Student: The target is a DUF6968 domain-containing protein from Lysobacter: MWLAERRLRRVAADGSVATVRVRIGQPRTHRDDCVCAVELDSGSGPASRHEIHGVDAWQAIVLAMGFARAMLQAQLRQGHRLLWPDDDEPYALDDLFPSAK

The starting nanobody, numbered sequentially along its chain, is: EVQLVESGGGVVQPGGSLRLSCAASGFTFDLDFMYWYRQAAGIERELIAYIVSDSATYYVDSVKGRFTISRDNSENTMYLQMNSLRAEDTGLYYCARAKEGIFYGSPKASHMDHWGQGTLVTVSS

Modelled complex:
């Protein structure tokens, strides 16, 4: 069961466009800790799935969001652009993962 | 096939600095979490730090503000910059990795699948 999903348009250097989906799973109790899944479907390969363990659901979610940011940051380092699904406004990762200042 | 090789250890006076490296191979480095552990003589390995991304890091209280973890994915290398070193920082320093696809926010040493051989850091007056 997915807790949340974010959709983006990815534009490669050659102009090709794909939909990128990042999903955060509902945290689940597992033995002595809590597990939150993170999936990324980049549209150009198999979807990746990771299981993020936290001491409780709060930590598992916080860590899962950090991992999702890392996955999107890797797309940018490859030279891709990430855009909002319905317009050409570029995303900044800080807009998706705001921090308190 | 997974290999982790630490380097950069040495002898330094209190207050000095060292930069450790962990060269990694045999897995997808960009998307995996990496951990630094250390082991003083007669003590179990203890977690020091881990990195999720360039902006998502964790440090234990005893090194916070003095150590900085970073990654260079183009070189498949993780770093640990150690400043303001103290005698209590003396020990073997290891990089470590859990099973592929799994990250632990509060990891135990038993969660790690792969360890490097370690690099010795000696802080002596």
């Amino acid at each position: 069961m997915w807790l949340a999903e974010r959709r983006l348009r990815r534009v490669a250097a050659d102009g090709s466009v794909a939909t990128v989906r990042v999903r955060i799973g509902q945290p689940r109790t597992h033995r002595d800790d809590c597990v939150c899944a993170v999936e990324l479907d980049s549209g150009s390969g198999p979807a990746s799935r990771h299981e993020i363990h936290g001491v409780d659901a709060w930590q598992a979610i916080v860590l899962a969001m950090g991992f999702a940011r890392a996955m999107l940051q890797a797309q940018l380092r490859q030279g891709h652009r990430l855009l909002w699904p319905d317009d050409d406004e570029p995303y900044a990762l800080d807009d998706l993962f705001p921090s308190a200042k | 096939e997974v290999q982790l090789v630490e380097s950069g250890g040495g002898v330094v006076q209190p207050g000095g600095s060292l930069r450790l490296s962990c060269a990694a191979s045999g897995f997808t480095f960009d998307l995996d979490f990496m951990y630094w552990y250390r082991q003083a003589a007669g003590i179990e390995r203890e977690l020091i730090a881990y990195i999720v991304s360039d902006s998502a890091t964790y440090y234990v209280d005893s090194v916070k503000g003095r150590f900085t973890i970073s990654r260079d994915n183009s070189e498949n290398t993780m770093y640990l910059q150690m400043n303001s070193l103290r005698a209590e920082d003396t020990g073997l320093y290891y990089c470590a990795r859990a099973k592929e696809g799994i990250f632990y926010g509060s990891p135990k040493a038993s969660h790690m699948d792969h360890w490097g051989q370690g690099t010795l850091v000696t802080v002596s007056s």

Tutor: All structures and effects on binding here are computed predictions, not measurements.

Student: How does the nanobody fare with Phe33 to Val and Gly105 to His?

Tutor: It underperforms the starting sequence in silico. Originally, Phe33 in CDR1 rests against target Ile52 and Phe67, while Gly105 in CDR3 forms a backbone hydrogen bond with target His53. The candidate cannot be placed reliably, so its contacts offer no explanation.

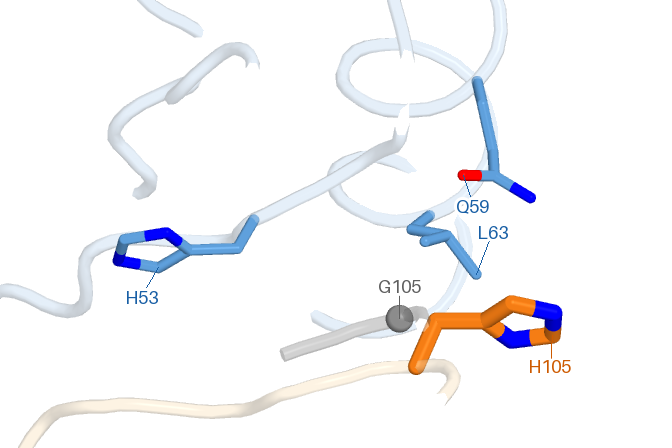
Gly105 to His near target His53, Gln59 and Leu63, with the old residue gray, the new orange and the target's blue. Throughout, dashed lines are the polar contacts of just the one model drawn; only those that persist from model to model count as bonds in the text.

Student: What about Asp54 to Glu with Ala56 to Phe, in CDR2?

Tutor: This candidate is far more likely to bind, by the model, and becomes the parent sequence for further edits. Asp54 only grazes target Arg77, whereas the longer Glu forms a salt bridge with it. Ala56 has no stable contact, but Phe covers target Leu63, Gly66 and Phe67, where glycine's lack of a side chain plausibly leaves room for a ring. Binder Ser55 also gains a hydrogen bond to target Gln73, while Phe33 leaves target Ile52. Either edit could drive the gain.

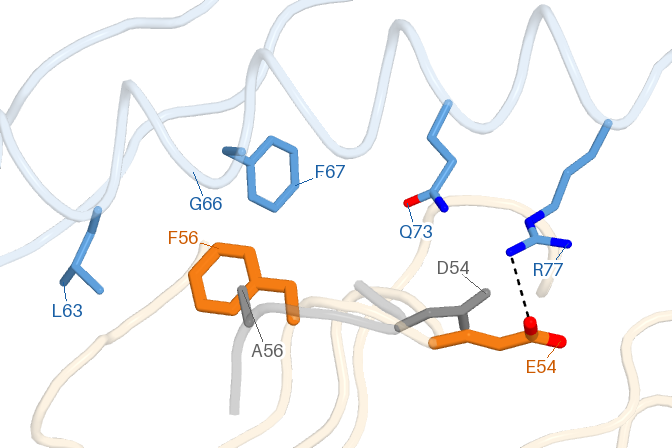
Asp54 to Glu and Ala56 to Phe, with target Leu63, Gly66, Phe67 and Arg77.

Student: And Ser55 to Asp with Ser106 to Gly?

Tutor: Predicted binding falls below that of the parent sequence. Asp55 keeps the bond to target Gln73 and adds a salt bridge to target Arg69, but Gly106 loses serine's hydrogen bond to target Gln59. That loss, or a floppier loop, may outweigh the new charge pair.

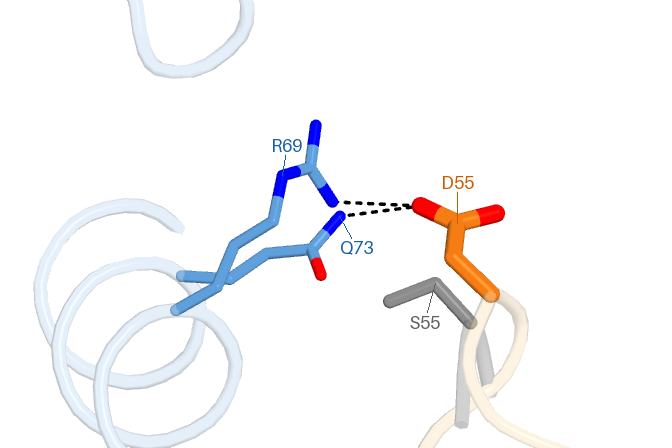
Ser55 to Asp beside target Arg69 and Gln73.

Student: What happens with Phe103 to Trp and Lys108 to Arg?

Tutor: The pair underperforms badly in silico. Phe103 normally sits against target Ile52, Leu63 and Phe67, its backbone bonded to target Glu51 and His53, and Lys108 pairs with target Asp32. Tryptophan may be too bulky, but there is no dependable structure to confirm that.

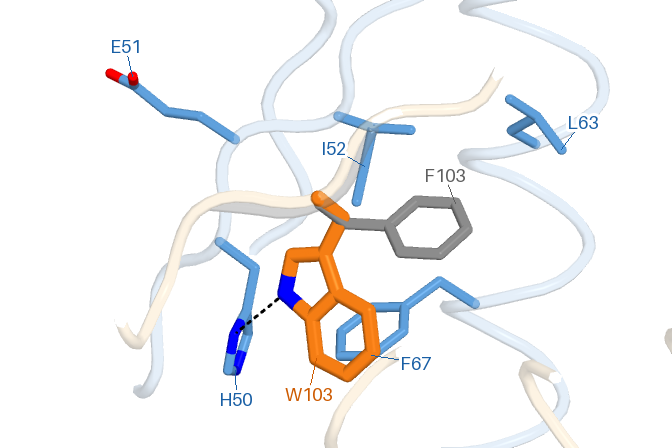
Phe103 to Trp among target Ile52, Leu63 and Phe67.

Student: How about Glu54 to Leu with Ile102 to Tyr?

Tutor: By the model, binding is much less likely. Leucine cannot keep Glu54's salt bridge to target Arg77, and Ile102 only skims target Glu51 and His53 beforehand. The candidate's placement is uncertain, so the cause stays open.

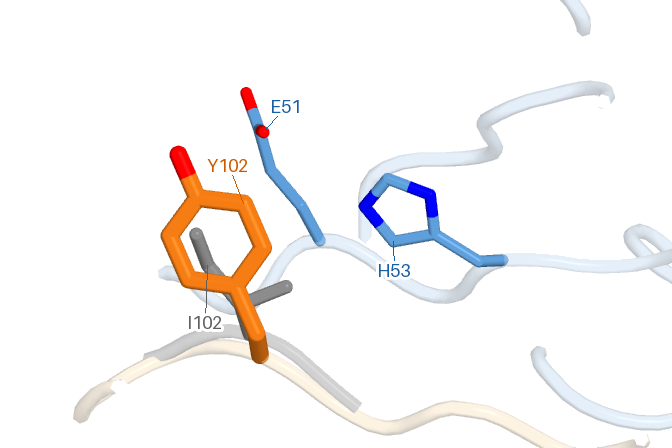
Ile102 to Tyr near target Glu51 and His53.

Student: Suppose the edits are Asp30 to Asn and Lys108 to Arg?

Tutor: The candidate performs about equally in silico, and the parent sequence stays. Asp30 hardly reaches target Gln78, and Asn has no lasting contact. Arg108 keeps the positive charge and the salt bridge to target Asp32, which suggests that Trp103 is the problem in the earlier pairing.

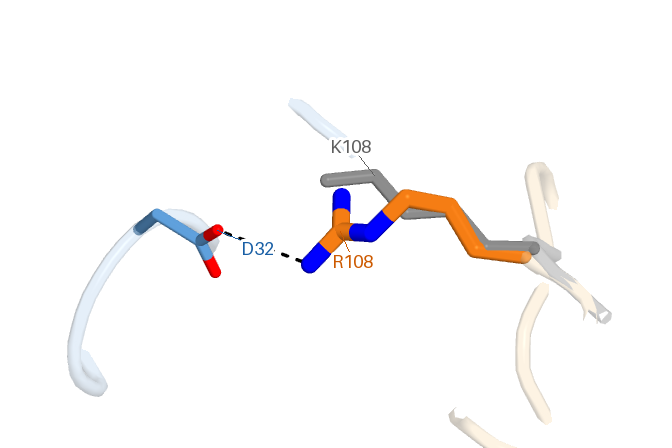
Lys108 to Arg beside target Asp32.

Student: What do Val52 to Phe and Ser106 to Gln do?

Tutor: They make binding less likely, by the model. Val52 touches target Phe67, and Phe extends to target Ala70, while binder Phe56 exchanges target Leu63 for Ala70. Gln106 lies against target Val55 instead of bonding to Gln59, and binder Lys108 loses its salt bridge. The added bulk may shift the interface.

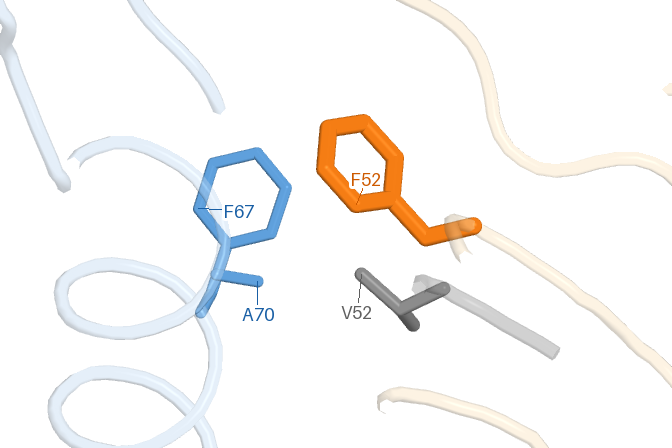
Val52 to Phe with target Phe67 and Ala70.

Student: And if Val52 to Phe comes with Leu31 to Phe?

Tutor: That underperforms in silico. Phe52 again reaches target Ala70, but position 31 gives up target Met71 and merely brushes target His50. Two larger side chains apparently fit this surface less well.

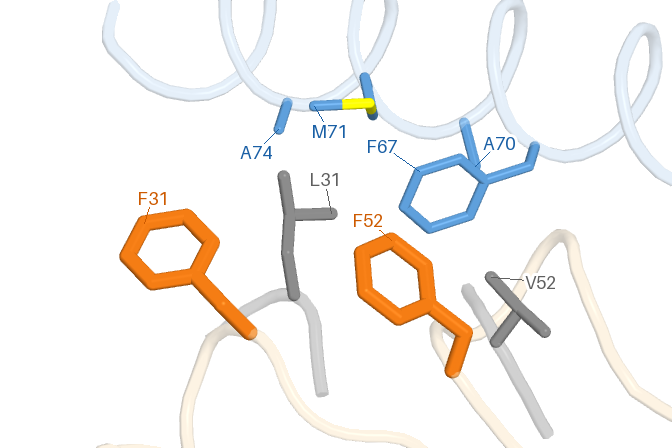
Leu31 to Phe and Val52 to Phe, with target Phe67, Ala70 and Met71.

Student: What of Ser55 to Gln with Phe103 to Ser?

Tutor: It outperforms the parent sequence in silico, and both edits carry forward. Ser103 gives up the ring's packing but keeps the backbone bonds and adds a hydrogen bond to target His50. Binder Leu31 gains target Phe67 and Ala70, and binder Phe33 regains target Ile52, perhaps compensating. Gln55 loses the bond to target Gln73 and Glu54 loses its salt bridge, so neither contact looks essential.

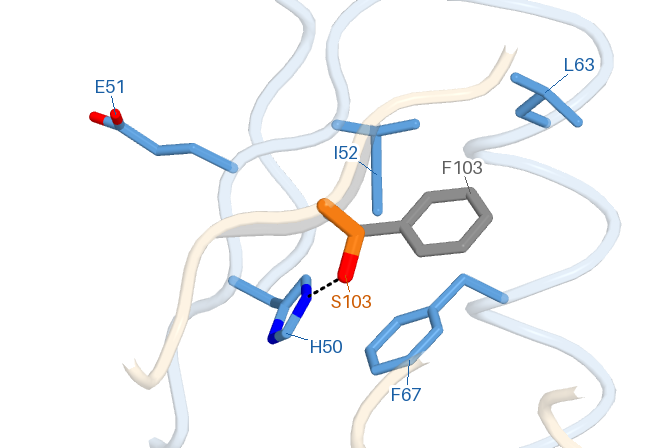
Phe103 to Ser among target His50, Ile52, Leu63 and Phe67.

Student: How do Phe33 to Pro and Gln55 to Ser compare with that?

Tutor: This candidate is less likely to bind, by the model. Ser55 recovers its bond to target Gln73, and binder Gly101 and Ser103 gain backbone bonds to target His50. However, Pro33 abandons target Ile52 and Phe67. With no ring at either 33 or 103, that hydrophobic patch may be poorly covered.

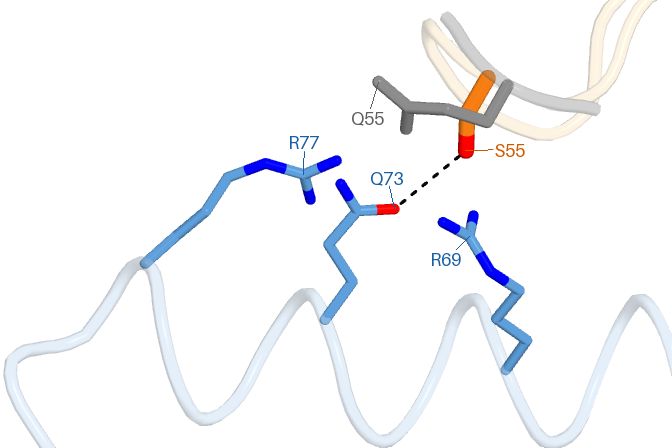
Gln55 to Ser near target Arg69, Gln73 and Arg77.

Student: What about Tyr50 to Pro and Phe56 to Leu?

Tutor: In silico, they underperform. Binder Tyr50 has only a glancing contact with target Leu63, and Pro has no steady one. Leu56 retains target Leu63 and Gly66 but misses Phe67. Reduced packing or proline's backbone restrictions could be responsible.

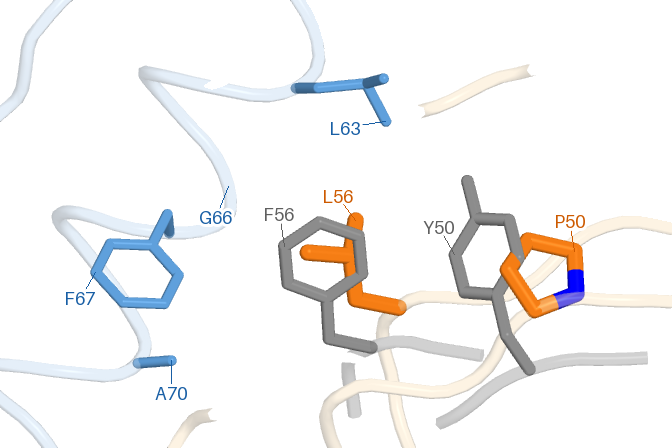
Phe56 to Leu and Tyr50 to Pro, with target Leu63, Gly66 and Phe67.

Student: And Ser103 to Phe with Ser106 to Pro?

Tutor: Modelled binding drops sharply. Phe103 trades the bond to target His50 for packing against target Ile52 and Leu63, while binder Leu31 loses target Phe67 and Ala70. Pro106 rests on target Gly54 and Val55, without the hydrogen bond to Gln59. Either edit may contribute.

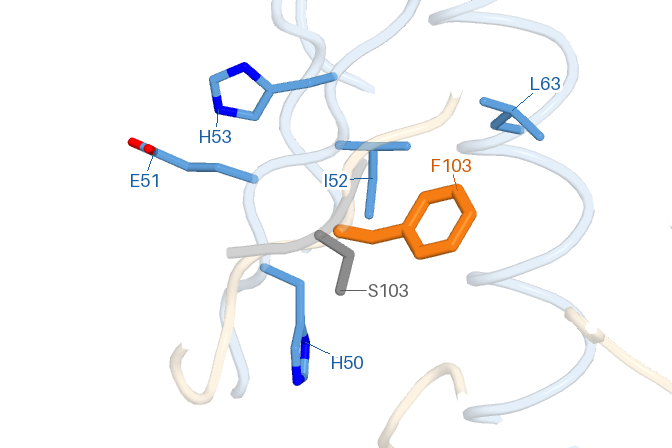
Ser103 to Phe beside target His50, Ile52 and Leu63.

Student: What follows from Gly105 to His and Ser106 to Asp?

Tutor: The candidate is far less likely to bind, by the model. His105 keeps the backbone bond to target His53 and adds contacts with target Leu63 and Gln59, including a hydrogen bond to the latter. Asp106 loses serine's bond to that glutamine. Histidine may crowd out its neighbour, or the new charge may be unwelcome.

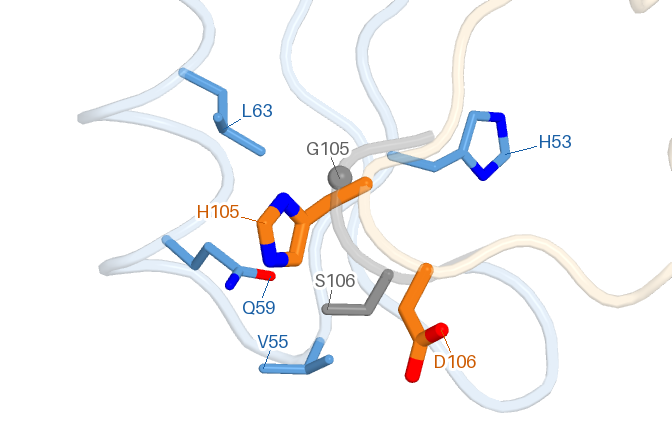
Gly105 to His and Ser106 to Asp, with target His53, Gln59 and Leu63.

Student: How does Phe33 to Pro do alongside Ser103 to Phe?

Tutor: It outperforms in silico and becomes the parent sequence. Pro33 largely withdraws from target Ile52 and Phe67, while Phe103 covers both, plus Leu63. Serine's bond to target His50 goes, as does binder Leu31's contact with target Phe67. Each edit appears in an underperforming candidate with another partner, so they may complement each other, with a smaller residue at 33 letting the ring at 103 settle.

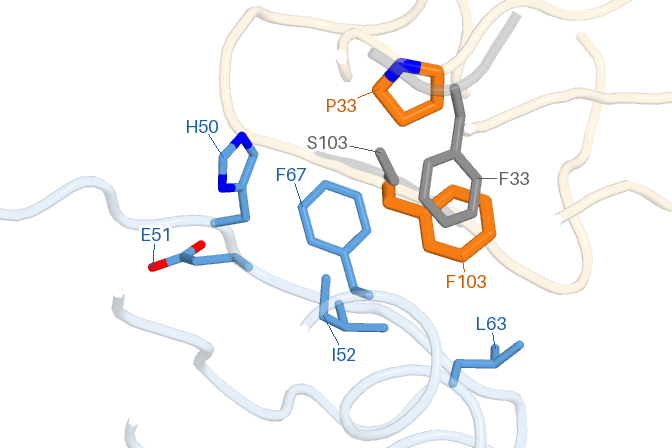
Ser103 to Phe and Phe33 to Pro, with target Ile52, Leu63 and Phe67.

Student: What about Val52 to Phe with Ile102 to Arg?

Tutor: That underperforms by a wide margin in silico. Arg102 turns a faint contact with target Glu51 into a salt bridge. Phe52, though, spreads from target Phe67 onto Ala70 and Met71, both of which binder Leu31 loses, and binder Asp30 loses the salt bridge it makes to target Arg77 in the parent sequence. Phe52 accompanies a decline with three different partners, suggesting it is too large.

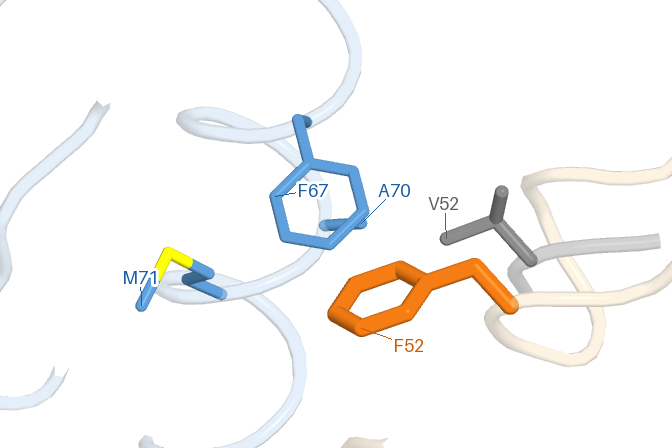
Val52 to Phe against target Phe67, Ala70 and Met71.

Student: And Asp30 to Tyr with Ser53 to Phe?

Tutor: The model makes this one less likely to bind. Tyr30 forfeits the salt bridge to target Arg77. Where Ser53 scarcely meets the target, Phe covers its Phe67, Ala70, Met71 and Ala74. Binder Leu31 loses target Ala70 and Met71, and Phe56 loses target Leu63, so the new packing seems to displace the old.

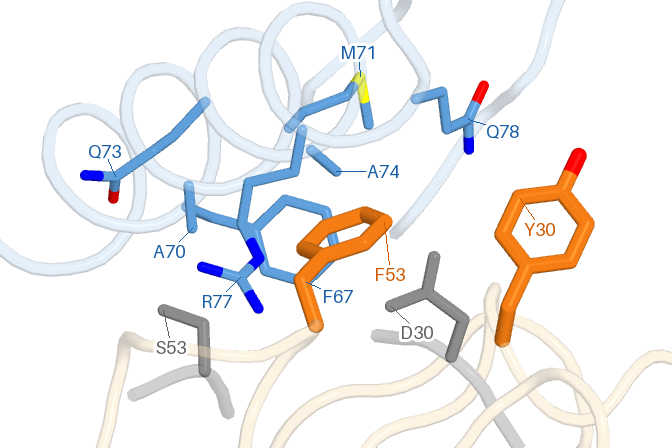
Ser53 to Phe and Asp30 to Tyr, with target Phe67, Ala70, Met71 and Arg77.

Student: What do Ser53 to Asp and Gln55 to Ser change?

Tutor: Predicted binding is about the same, so neither is kept. Asp53 sits more closely against target Ala70, and binder Leu31 gains target Ala74. Position 55 swaps a marginal contact with target Gln73 for one with Arg69. This edge appears to tolerate small polar residues.

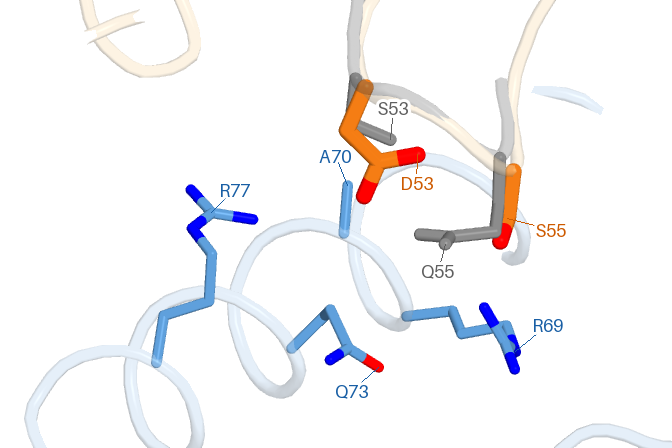
Ser53 to Asp and Gln55 to Ser, with target Arg69, Ala70 and Gln73.

Student: How about Phe103 to Glu and Ser106 to His?

Tutor: Binding becomes much less likely, by the model. Glu103 keeps the backbone bonds but loses target Leu63 and puts a charge against target Ile52 and Phe67, which is probably costly. His106 touches target Val55 instead of bonding to Gln59, and binder Asp30 loses its salt bridge.

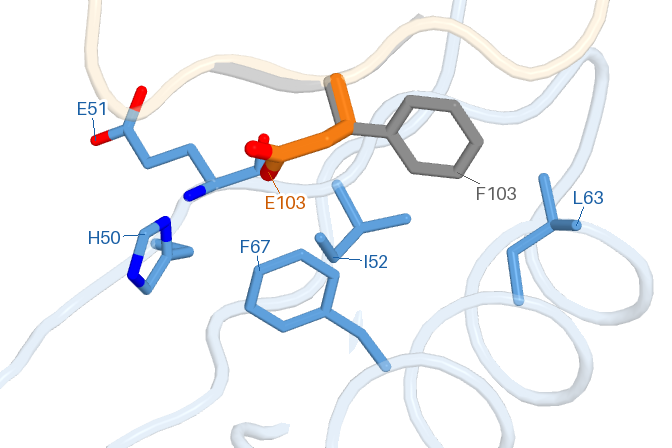
Phe103 to Glu among target Ile52, Leu63 and Phe67.

Student: And Phe56 to Trp with Phe103 to Val?

Tutor: The pair greatly underperforms in silico. Trp56 touches the same target residues as Phe. Val103 keeps the backbone bonds and target Ile52 and Phe67 but misses Leu63, while binder Leu31 gains target Phe67. Such modest contact changes do not fully explain the drop.

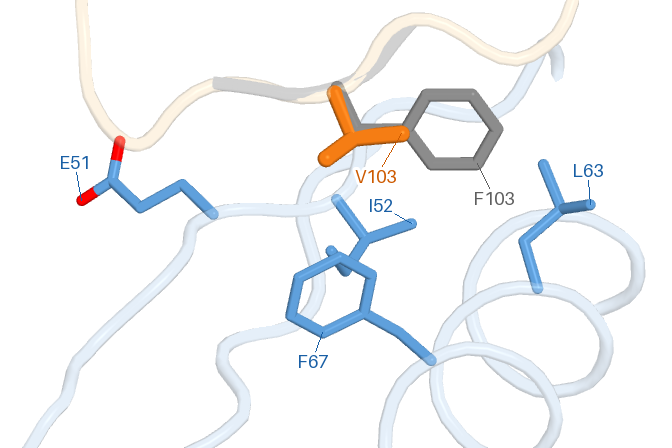
Phe103 to Val among target Ile52, Leu63 and Phe67.

Student: Which sequence ranks highest overall?

Tutor: The one carrying Phe33 to Pro, Asp54 to Glu, Ser55 to Gln and Ala56 to Phe. It far outperforms the start in silico, with a confidently predicted interface: EVQLVESGGGVVQPGGSLRLSCAASGFTFDLDPMYWYRQAAGIERELIAYIVSEQFTYYVDSVKGRFTISRDNSENTMYLQMNSLRAEDTGLYYCARAKEGIFYGSPKASHMDHWGQGTLVTVSS

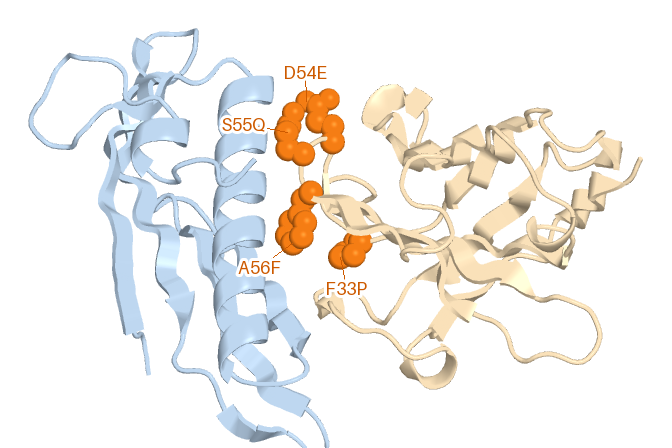
The whole final complex, with the target pale blue, the binder pale orange and side chains that differ from the start as orange spheres.

Student: So what does this target want from a binder?

Tutor: The predictions favor well-fitted hydrophobic cover. Binder Phe56 lies over target Leu63, Gly66 and Phe67, and Phe103 over target Ile52, Leu63 and Phe67. Smaller aliphatic residues complete it, with Val52 on target Phe67 and Leu31 on target Ala70 and Met71. Positions 33 and 103 seem coupled: Ser103 serves alongside Phe33, but Phe103 with Pro33 ranks highest.

They also favor a CDR3 backbone paired with the target's strand at Glu51 and His53, through binder Gly101, Phe103 and Gly105, with Tyr104 resting on that histidine. Around this, Ser106 hydrogen-bonds to target Gln59, and Lys or Arg at 108 meets target Asp32. Binder Asp30 pairs with target Arg77 in the top design.

The predictions disfavor aromatic bulk at binder positions 52 and 53, Leu or Trp at 56, Trp, Glu or Val at 103, His at 105, and every replacement tried for Ser106. Because the edits come in pairs, each of these preferences is an inference.